The target is a DUF1540 domain-containing protein from Eubacteriales.

Target sequence: MSNPISCSATSCTYNKVGACYASGIKVDGKSADTTCETTCSTYENKESSSFSNSVQDSTVAQTSSISCAATNCKYNHSGDCNADSIHINMDDASCETFVTK

Starting nanobody, numbered sequentially along its chain: QVQLVESGGGLVQAGGSLRLSCAASGFTFSVWRMEWYRQAPGKEREGVALIEWEGHGTRYADSVKGRFTISRDNAKNTVYLQMNSLKPEDTAVYYCNVRYNKGPRYYYNYWGQGTQVTVSA

Computed backbone of the complex, before any changes:
Amino acid sequence: MSNPISCSATSCTYNKVGACYASGIKVDGKSADTTCETTCSTYENKESSSFSNSVQDSTVAQTSSISCAATNCKYNHSGDCNADSIHINMDDASCETFVTK
Amino acid sequence: QVQLVESGGGLVQAGGSLRLSCAASGFTFSVWRMEWYRQAPGKEREGVALIEWEGHGTRYADSVKGRFTISRDNAKNTVYLQMNSLKPEDTAVYYCNVRYNKGPRYYYNYWGQGTQVTVSA
Repeated sequence: MSNPISCSATSCTYNKVGACYASGIKVDGKSADTTCETTCSTYENKESSSFSNSVQDSTVAQTSSISCAATNCKYNHSGDCNADSIHINMDDASCETFVTK
Repeated sequence: QVQLVESGGGLVQAGGSLRLSCAASGFTFSVWRMEWYRQAPGKEREGVALIEWEGHGTRYADSVKGRFTISRDNAKNTVYLQMNSLKPEDTAVYYCNVRYNKGPRYYYNYWGQGTQVTVSA
């Protein structure tokens, strides 16, 4: 069982009241040594989006649906995230849960 | 370097069908959202369809819902737009797009050169 993804990037089209309603997220940051060098590549700015997405997204994304390229993170196991919970921050849509090995 | 090459455009009668292709290279295709845009003469470029990474969903402009279908083949690094029941107002240059980002503050769009679709009455 996995936990819901927590996200403060309220400008994202998938963000509803701090939870993520994408069907899954990709965290980029192959060479990241710090949180700020990671980013949710699924992030989409709702104000610049040409499309509506609210009708099709009904379930909260879980930590089990994370694909992560940040191989220097202690929670990254073969591209999957095994952290109990994660938080995506507001500023850069970065993973605040990132911890170096 | 990122390259996107569209093909499959042409002249077609109203009510007809076309399938556009966009061959992509220079990035990890399967993990990025791909989009189709179009631009008619004298108009701003507008979004047509979007497909999320690894088939995690699709979205469409209201004007094309039910007529157009976006799909992707990650093994071939190719995104498709199947266009059915074409109307003269669908006449435009169609562009493939990937938006690379490093969070909310850093966006870079890569565009193909476009393919012309002309729908005659």

All structures and binding outcomes here are computed predictions, not measurements.

With R105->M, the binder is expected to bind less tightly. R105, in its CDR3, forms a salt bridge with target D92, and the variant has no reliable modelled placement. Methionine keeps a long side chain but drops the charge, which may explain the loss. R105 stays.

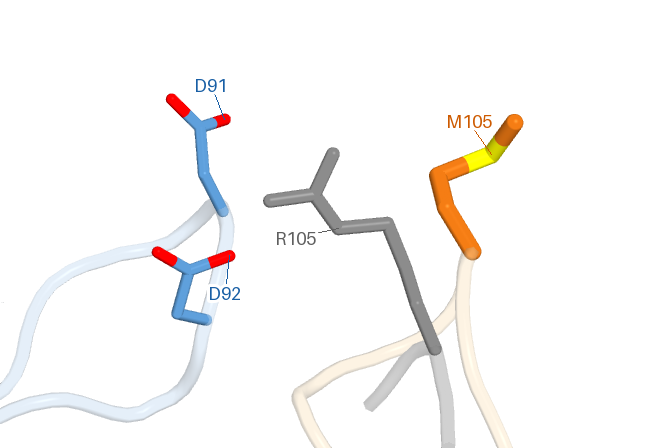
R105->M near target D91 and D92, with the old side chain gray, the new one orange and target residues blue. In every panel, a dashed line is a polar contact in that particular model; some don't hold up in repeat predictions, and the text doesn't count them.

The L50->A/Y106->S variant shows diminished predicted binding and is set aside. Binder L50, in CDR2, rests against target F51, while Y106 in CDR3 has no consistent partner. The new complex is too uncertain to read, and neither mutation can be blamed alone.

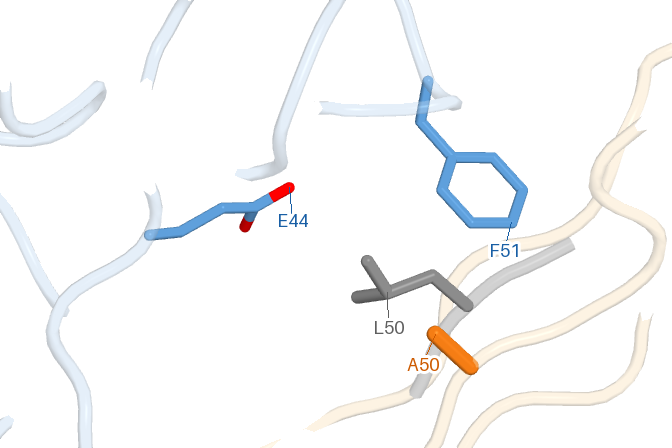
L50->A beside target E44 and F51.

When E52->Q is included, the binder is predicted to underperform the best design so far, still the starting sequence. In CDR2, E52 touches and hydrogen-bonds to target Y14 but lies near the like charge of target E44. An amide might seem to relieve that repulsion, yet no dependable pose emerges, suggesting that the carboxylate itself is useful.

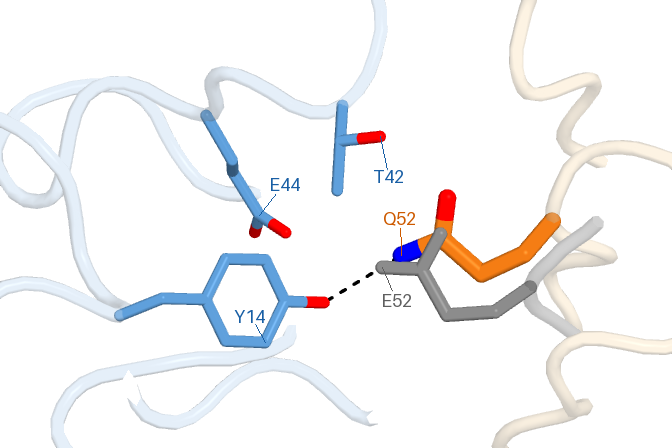
E52->Q among target Y14, T42 and E44.

With Y100->I/P104->V, both in CDR3, the binder is expected to bind about as tightly. Position 100 has no stable contact either way. V104 keeps proline's contacts with target Y43 and D91 and adds target A93. Binder Y37 gains a hydrogen bond to target S50 while binder R105 loses its salt bridge, so the changes may offset each other. The pair is not kept.

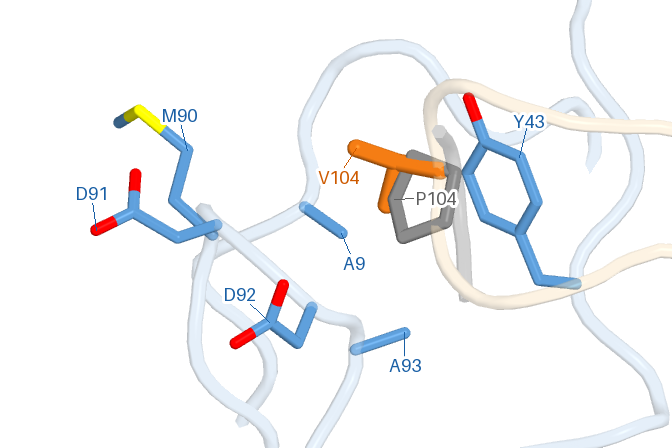
P104->V with target residues including Y43, D91 and A93.

In the W53->H/N101->R variant, predicted binding is diminished. W53 in CDR2 lies against target G24, I25, K26, T42 and S67, hydrogen-bonding to the G24 backbone and to T42, whereas N101 in CDR3 only grazes the target. Losing the broad indole is a plausible cause, but the mutations come together and leave no trustworthy pose. Both are dropped.

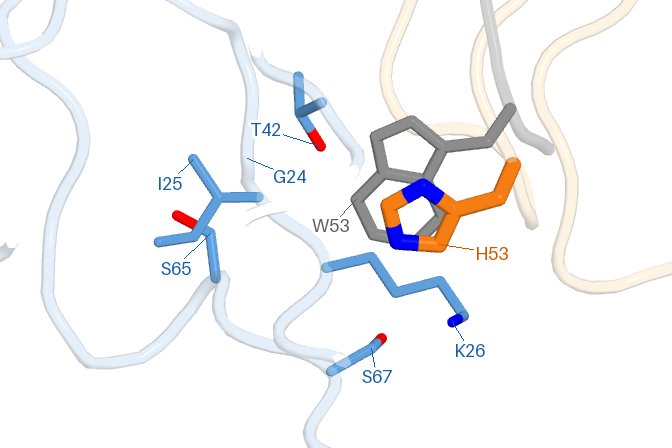
W53->H with target G24, I25, K26, T42 and S67.

Carrying W53->Y alone, the binder is predicted to fall short of the starting design, which remains the best. The variant cannot be placed with confidence. Tyrosine is aromatic and can donate a hydrogen bond, so the patch around target I25 and K26 appears to need tryptophan's particular size and shape.

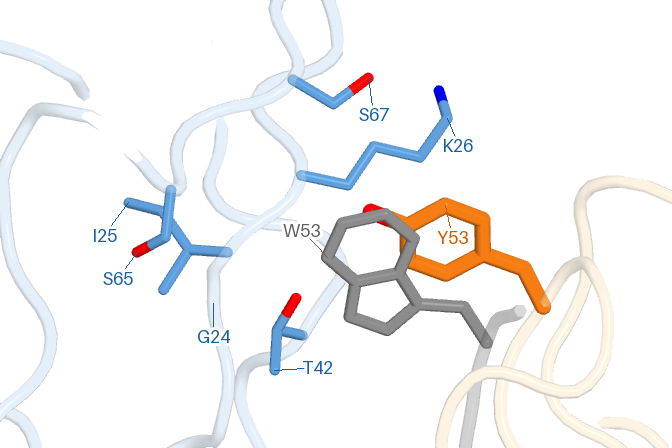
W53->Y with target G24, I25, K26, T42 and S67.

With E54->D, the binder is expected to bind far more tightly, and this becomes the best design so far. Neither side chain at this CDR2 position holds a steady target contact. Elsewhere, binder V31 now meets target D28, and binder Y37 and R59 gain hydrogen bonds to target S50 and the F51 backbone, respectively. Binder W53 and H56 lose theirs to target T42 and S23. The shorter acid may reseat the loop, though the contacts do not directly explain so large a gain.

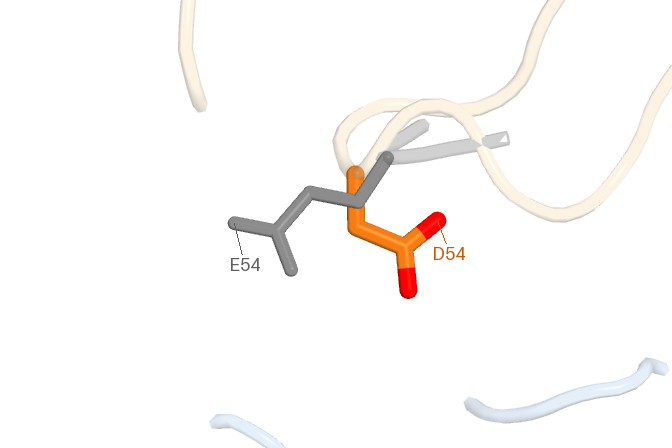
E54->D, with no target residue close enough to draw.

The K102->T/R105->N variant has weaker predicted binding and is not kept. In CDR3, K102 hydrogen-bonds to the backbone of target C36 and R105 leans on target D91. Threonine makes no lasting contact, and asparagine only brushes target D92. Binder N101 and P104 also leave target Y43, and binder G103 loses its backbone bond to target D92. Together, the shorter side chains seem to loosen the loop.

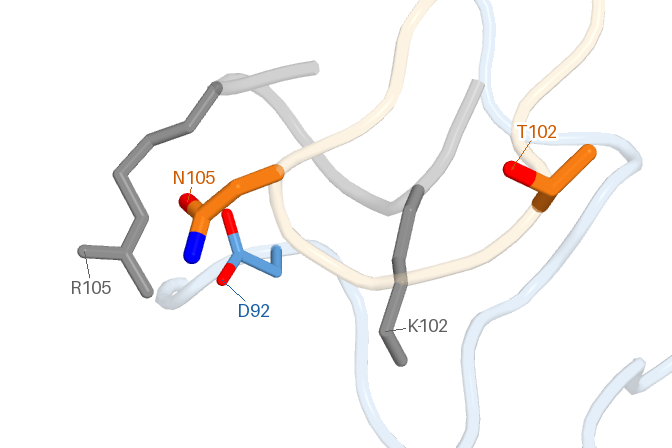
K102->T/R105->N near target D92, with the old binder laid onto the new pose.

With N101->T/G103->N in CDR3, the binder is predicted to trail the best design so far by a wide margin. Binder N101 lies against target Y43 and binder G103 shares a backbone hydrogen bond with target D92, but neither replacement holds a contact. Binder P104 trades target Y43 for T39, and other new loop contacts apparently fail to compensate. The loop may need glycine's flexibility, asparagine's fit, or both. Neither mutation is retained.

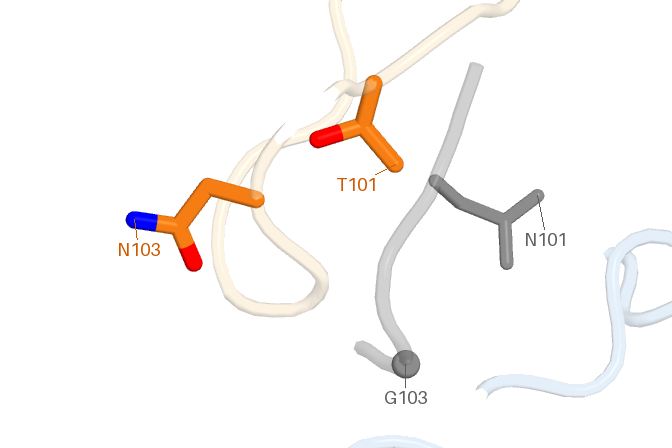
N101->T/G103->N, with the old binder laid onto the new pose and no target residue close enough to draw.

With V48->A/E52->Y, the binder is expected to bind far less tightly, and the pair is discarded. Framework V48 only skims target F51, while binder E52 hydrogen-bonds to target Y14. A bulky ring may not fit that polar site, but no reliable structure shows this, and the framework mutation could also contribute.

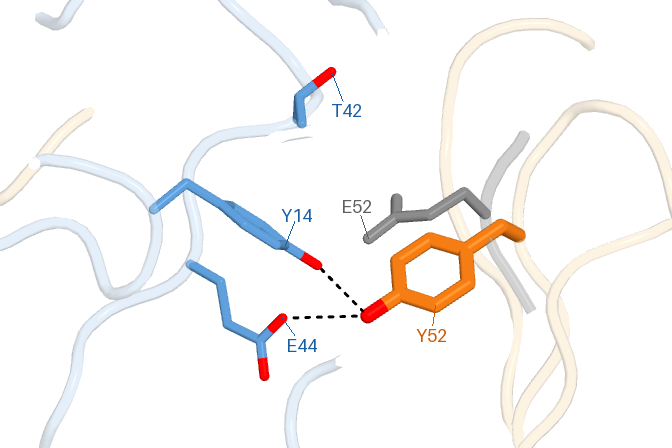
E52->Y beside target Y14, T42 and E44.

The L50->A/Y107->L variant shows enhanced predicted binding and becomes the best design so far. Binder A50 still reaches target F51, and position 107 in CDR3 has no steady contact before or after. Binder E52 is no longer close to target E44, perhaps easing repulsion, although binder R59 loses its bond to the target F51 backbone. L50->A fared worse earlier alongside Y106->S, so its partner mutation or the surrounding sequence evidently matters.

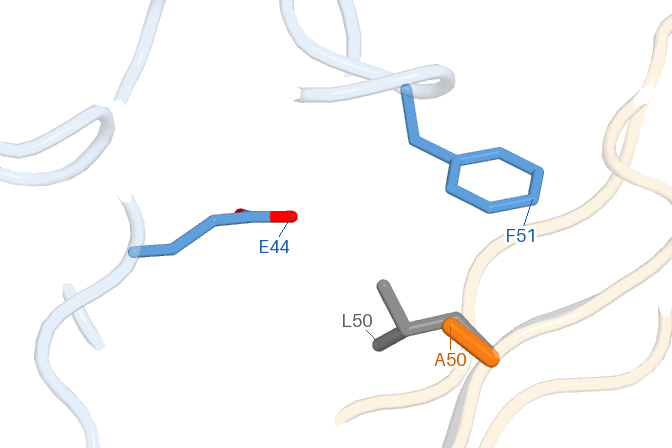
L50->A next to target E44 and F51.

When A49->W/E52->Y is included, the binder is predicted to fall far behind the best design so far. Framework A49 has only a glancing contact with target F51, and binder E52 touches and hydrogen-bonds to target Y14. Two large rings may crowd this region, though the variant gives no interpretable pose. It is dropped, the second large loss involving E52->Y, neither of which isolates that mutation.

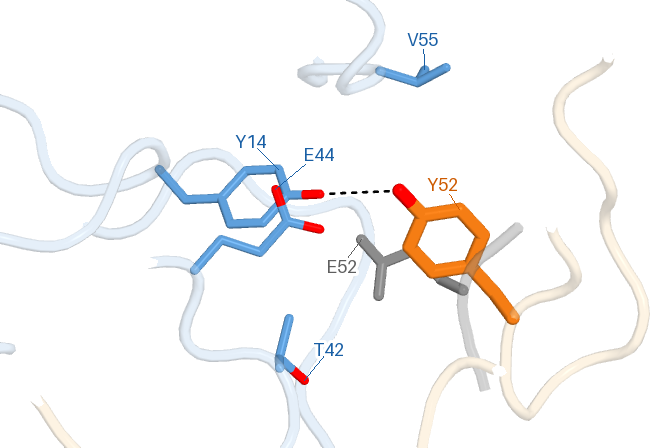
E52->Y with target Y14, T42, E44 and V55.

With V31->A/R99->P, the binder is expected to bind more tightly, and both mutations carry forward. In CDR1, A31 keeps valine's contacts with target K26 and D28 and its backbone hydrogen bond to target S41. In CDR3, P99 gives up arginine's faint contact with target E44. Binder T28 and W32 gain hydrogen bonds to target D28, and W32 also reaches target T39. The smaller residue may let CDR1 settle closer, or proline may stiffen CDR3. The gain comes despite reduced contact with target Y14 and a lost bond to target C36.

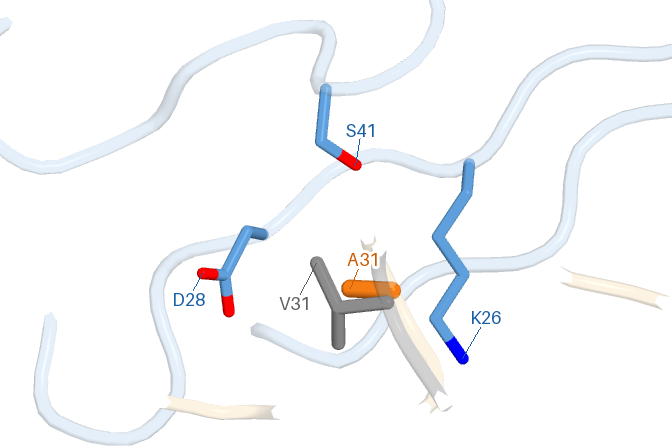
V31->A among target K26, D28 and S41.

In the S30->G/R105->K variant, predicted binding is enhanced, making it the best design so far. Position 30 in CDR1 has no consistent target partner either way. Binder K105, like the arginine it replaces, rests on target D91 and shares a backbone hydrogen bond with it, while preserving a long, positive side chain. The unchanged contacts do not explain the improvement.

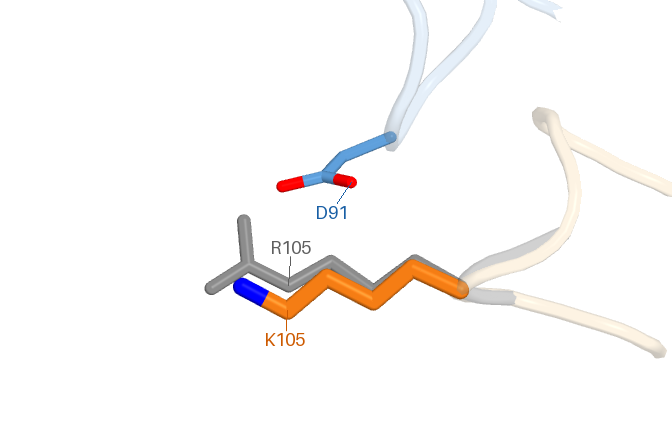
R105->K beside target D91.

Carrying G47->V/N101->L, the binder is predicted to underperform the best design so far severely. Framework V47 makes fuller contact with target S50 and F51 than glycine does, but L101 in CDR3 loses asparagine's hold on target Y43. Binder E52 loses its bond to target Y14, and binder E35 leaves target F51. A salt bridge from binder R33 to target E44 and new contacts from binder Y100 apparently cannot make up for this, and the pair is dropped.

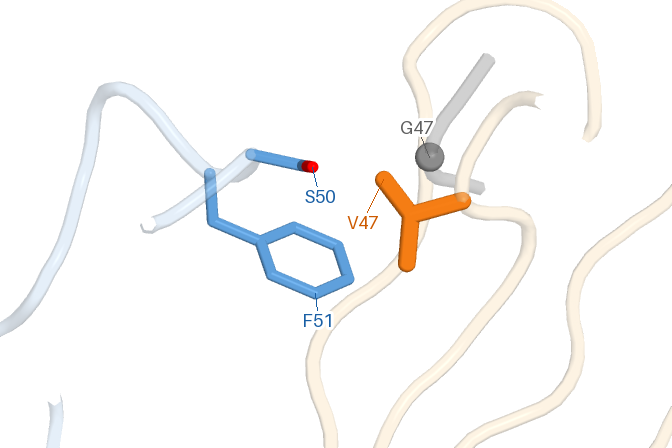
G47->V beside target S50 and F51.

With G47->K/G103->N, the binder is expected to bind far less tightly. Both glycines touch the target only lightly. Binder K47 forms a salt bridge with target E44, bonds to the target S48 backbone and meets target F51, while binder N103 bonds to the backbone of target C36 and T38. However, the binder shifts, and its T28, E35 and Y37 lose interactions with target D28, F51 and S50, respectively. The added side chains probably displace a better overall fit, and neither is kept.

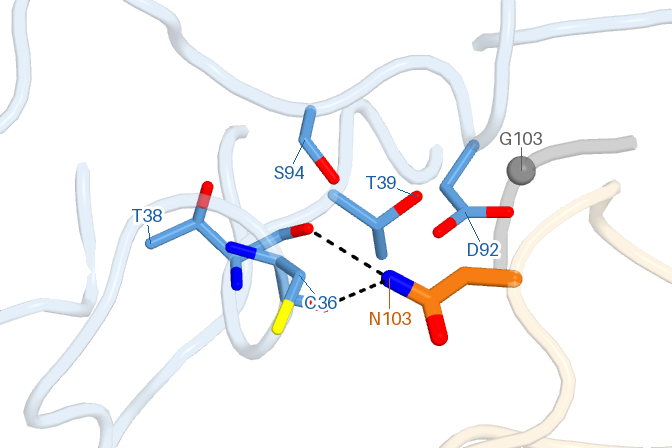
G103->N near target C36, T38, T39 and D92, with the old binder laid onto the new pose.

The best design overall carries S30->G/V31->A/L50->A/E54->D/R99->P/R105->K/Y107->L. It is predicted to bind far better than the start, with a confidently modelled interface.

Final sequence: QVQLVESGGGLVQAGGSLRLSCAASGFTFGAWRMEWYRQAPGKEREGVAAIEWDGHGTRYADSVKGRFTISRDNAKNTVYLQMNSLKPEDTAVYYCNVPYNKGPKYLYNYWGQGTQVTVSA

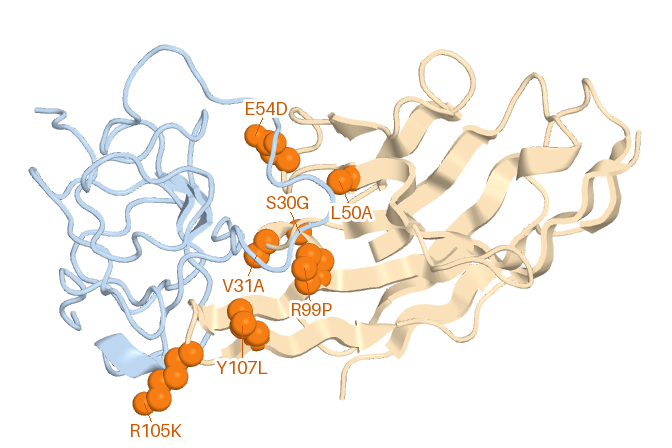
The final complex, with the target pale blue, the binder pale orange and side chains that differ from the start as orange spheres.

The predictions favor a binder whose CDR2 keeps tryptophan at 53 against target I25, K26 and S67, and glutamate at 52 for target Y14, despite the nearby target E44. Binder R59 pairs with that acid, alanine at 50 suffices against target F51, and framework Y37 bonds to target S50. In CDR1, the favored arrangement is a small residue at 31, with T28 and W32 hydrogen-bonding to target D28. In CDR3, it is N101 and P104 against target Y43, glycine at 103, and a long, positive side chain at 105 beside target D91 and D92. Aspartate at binder position 54 gives the only gain traceable to a single mutation, without any steady contact of its own.

The predictions disfavor smaller rings at binder position 53, replacing E52, and neutral residues at 105. Variants that replace binder N101 or add side chains at G47 or G103 also fare worse, although that evidence comes only from paired mutations. New contacts appear to be worth little when they cost the binder its established fit.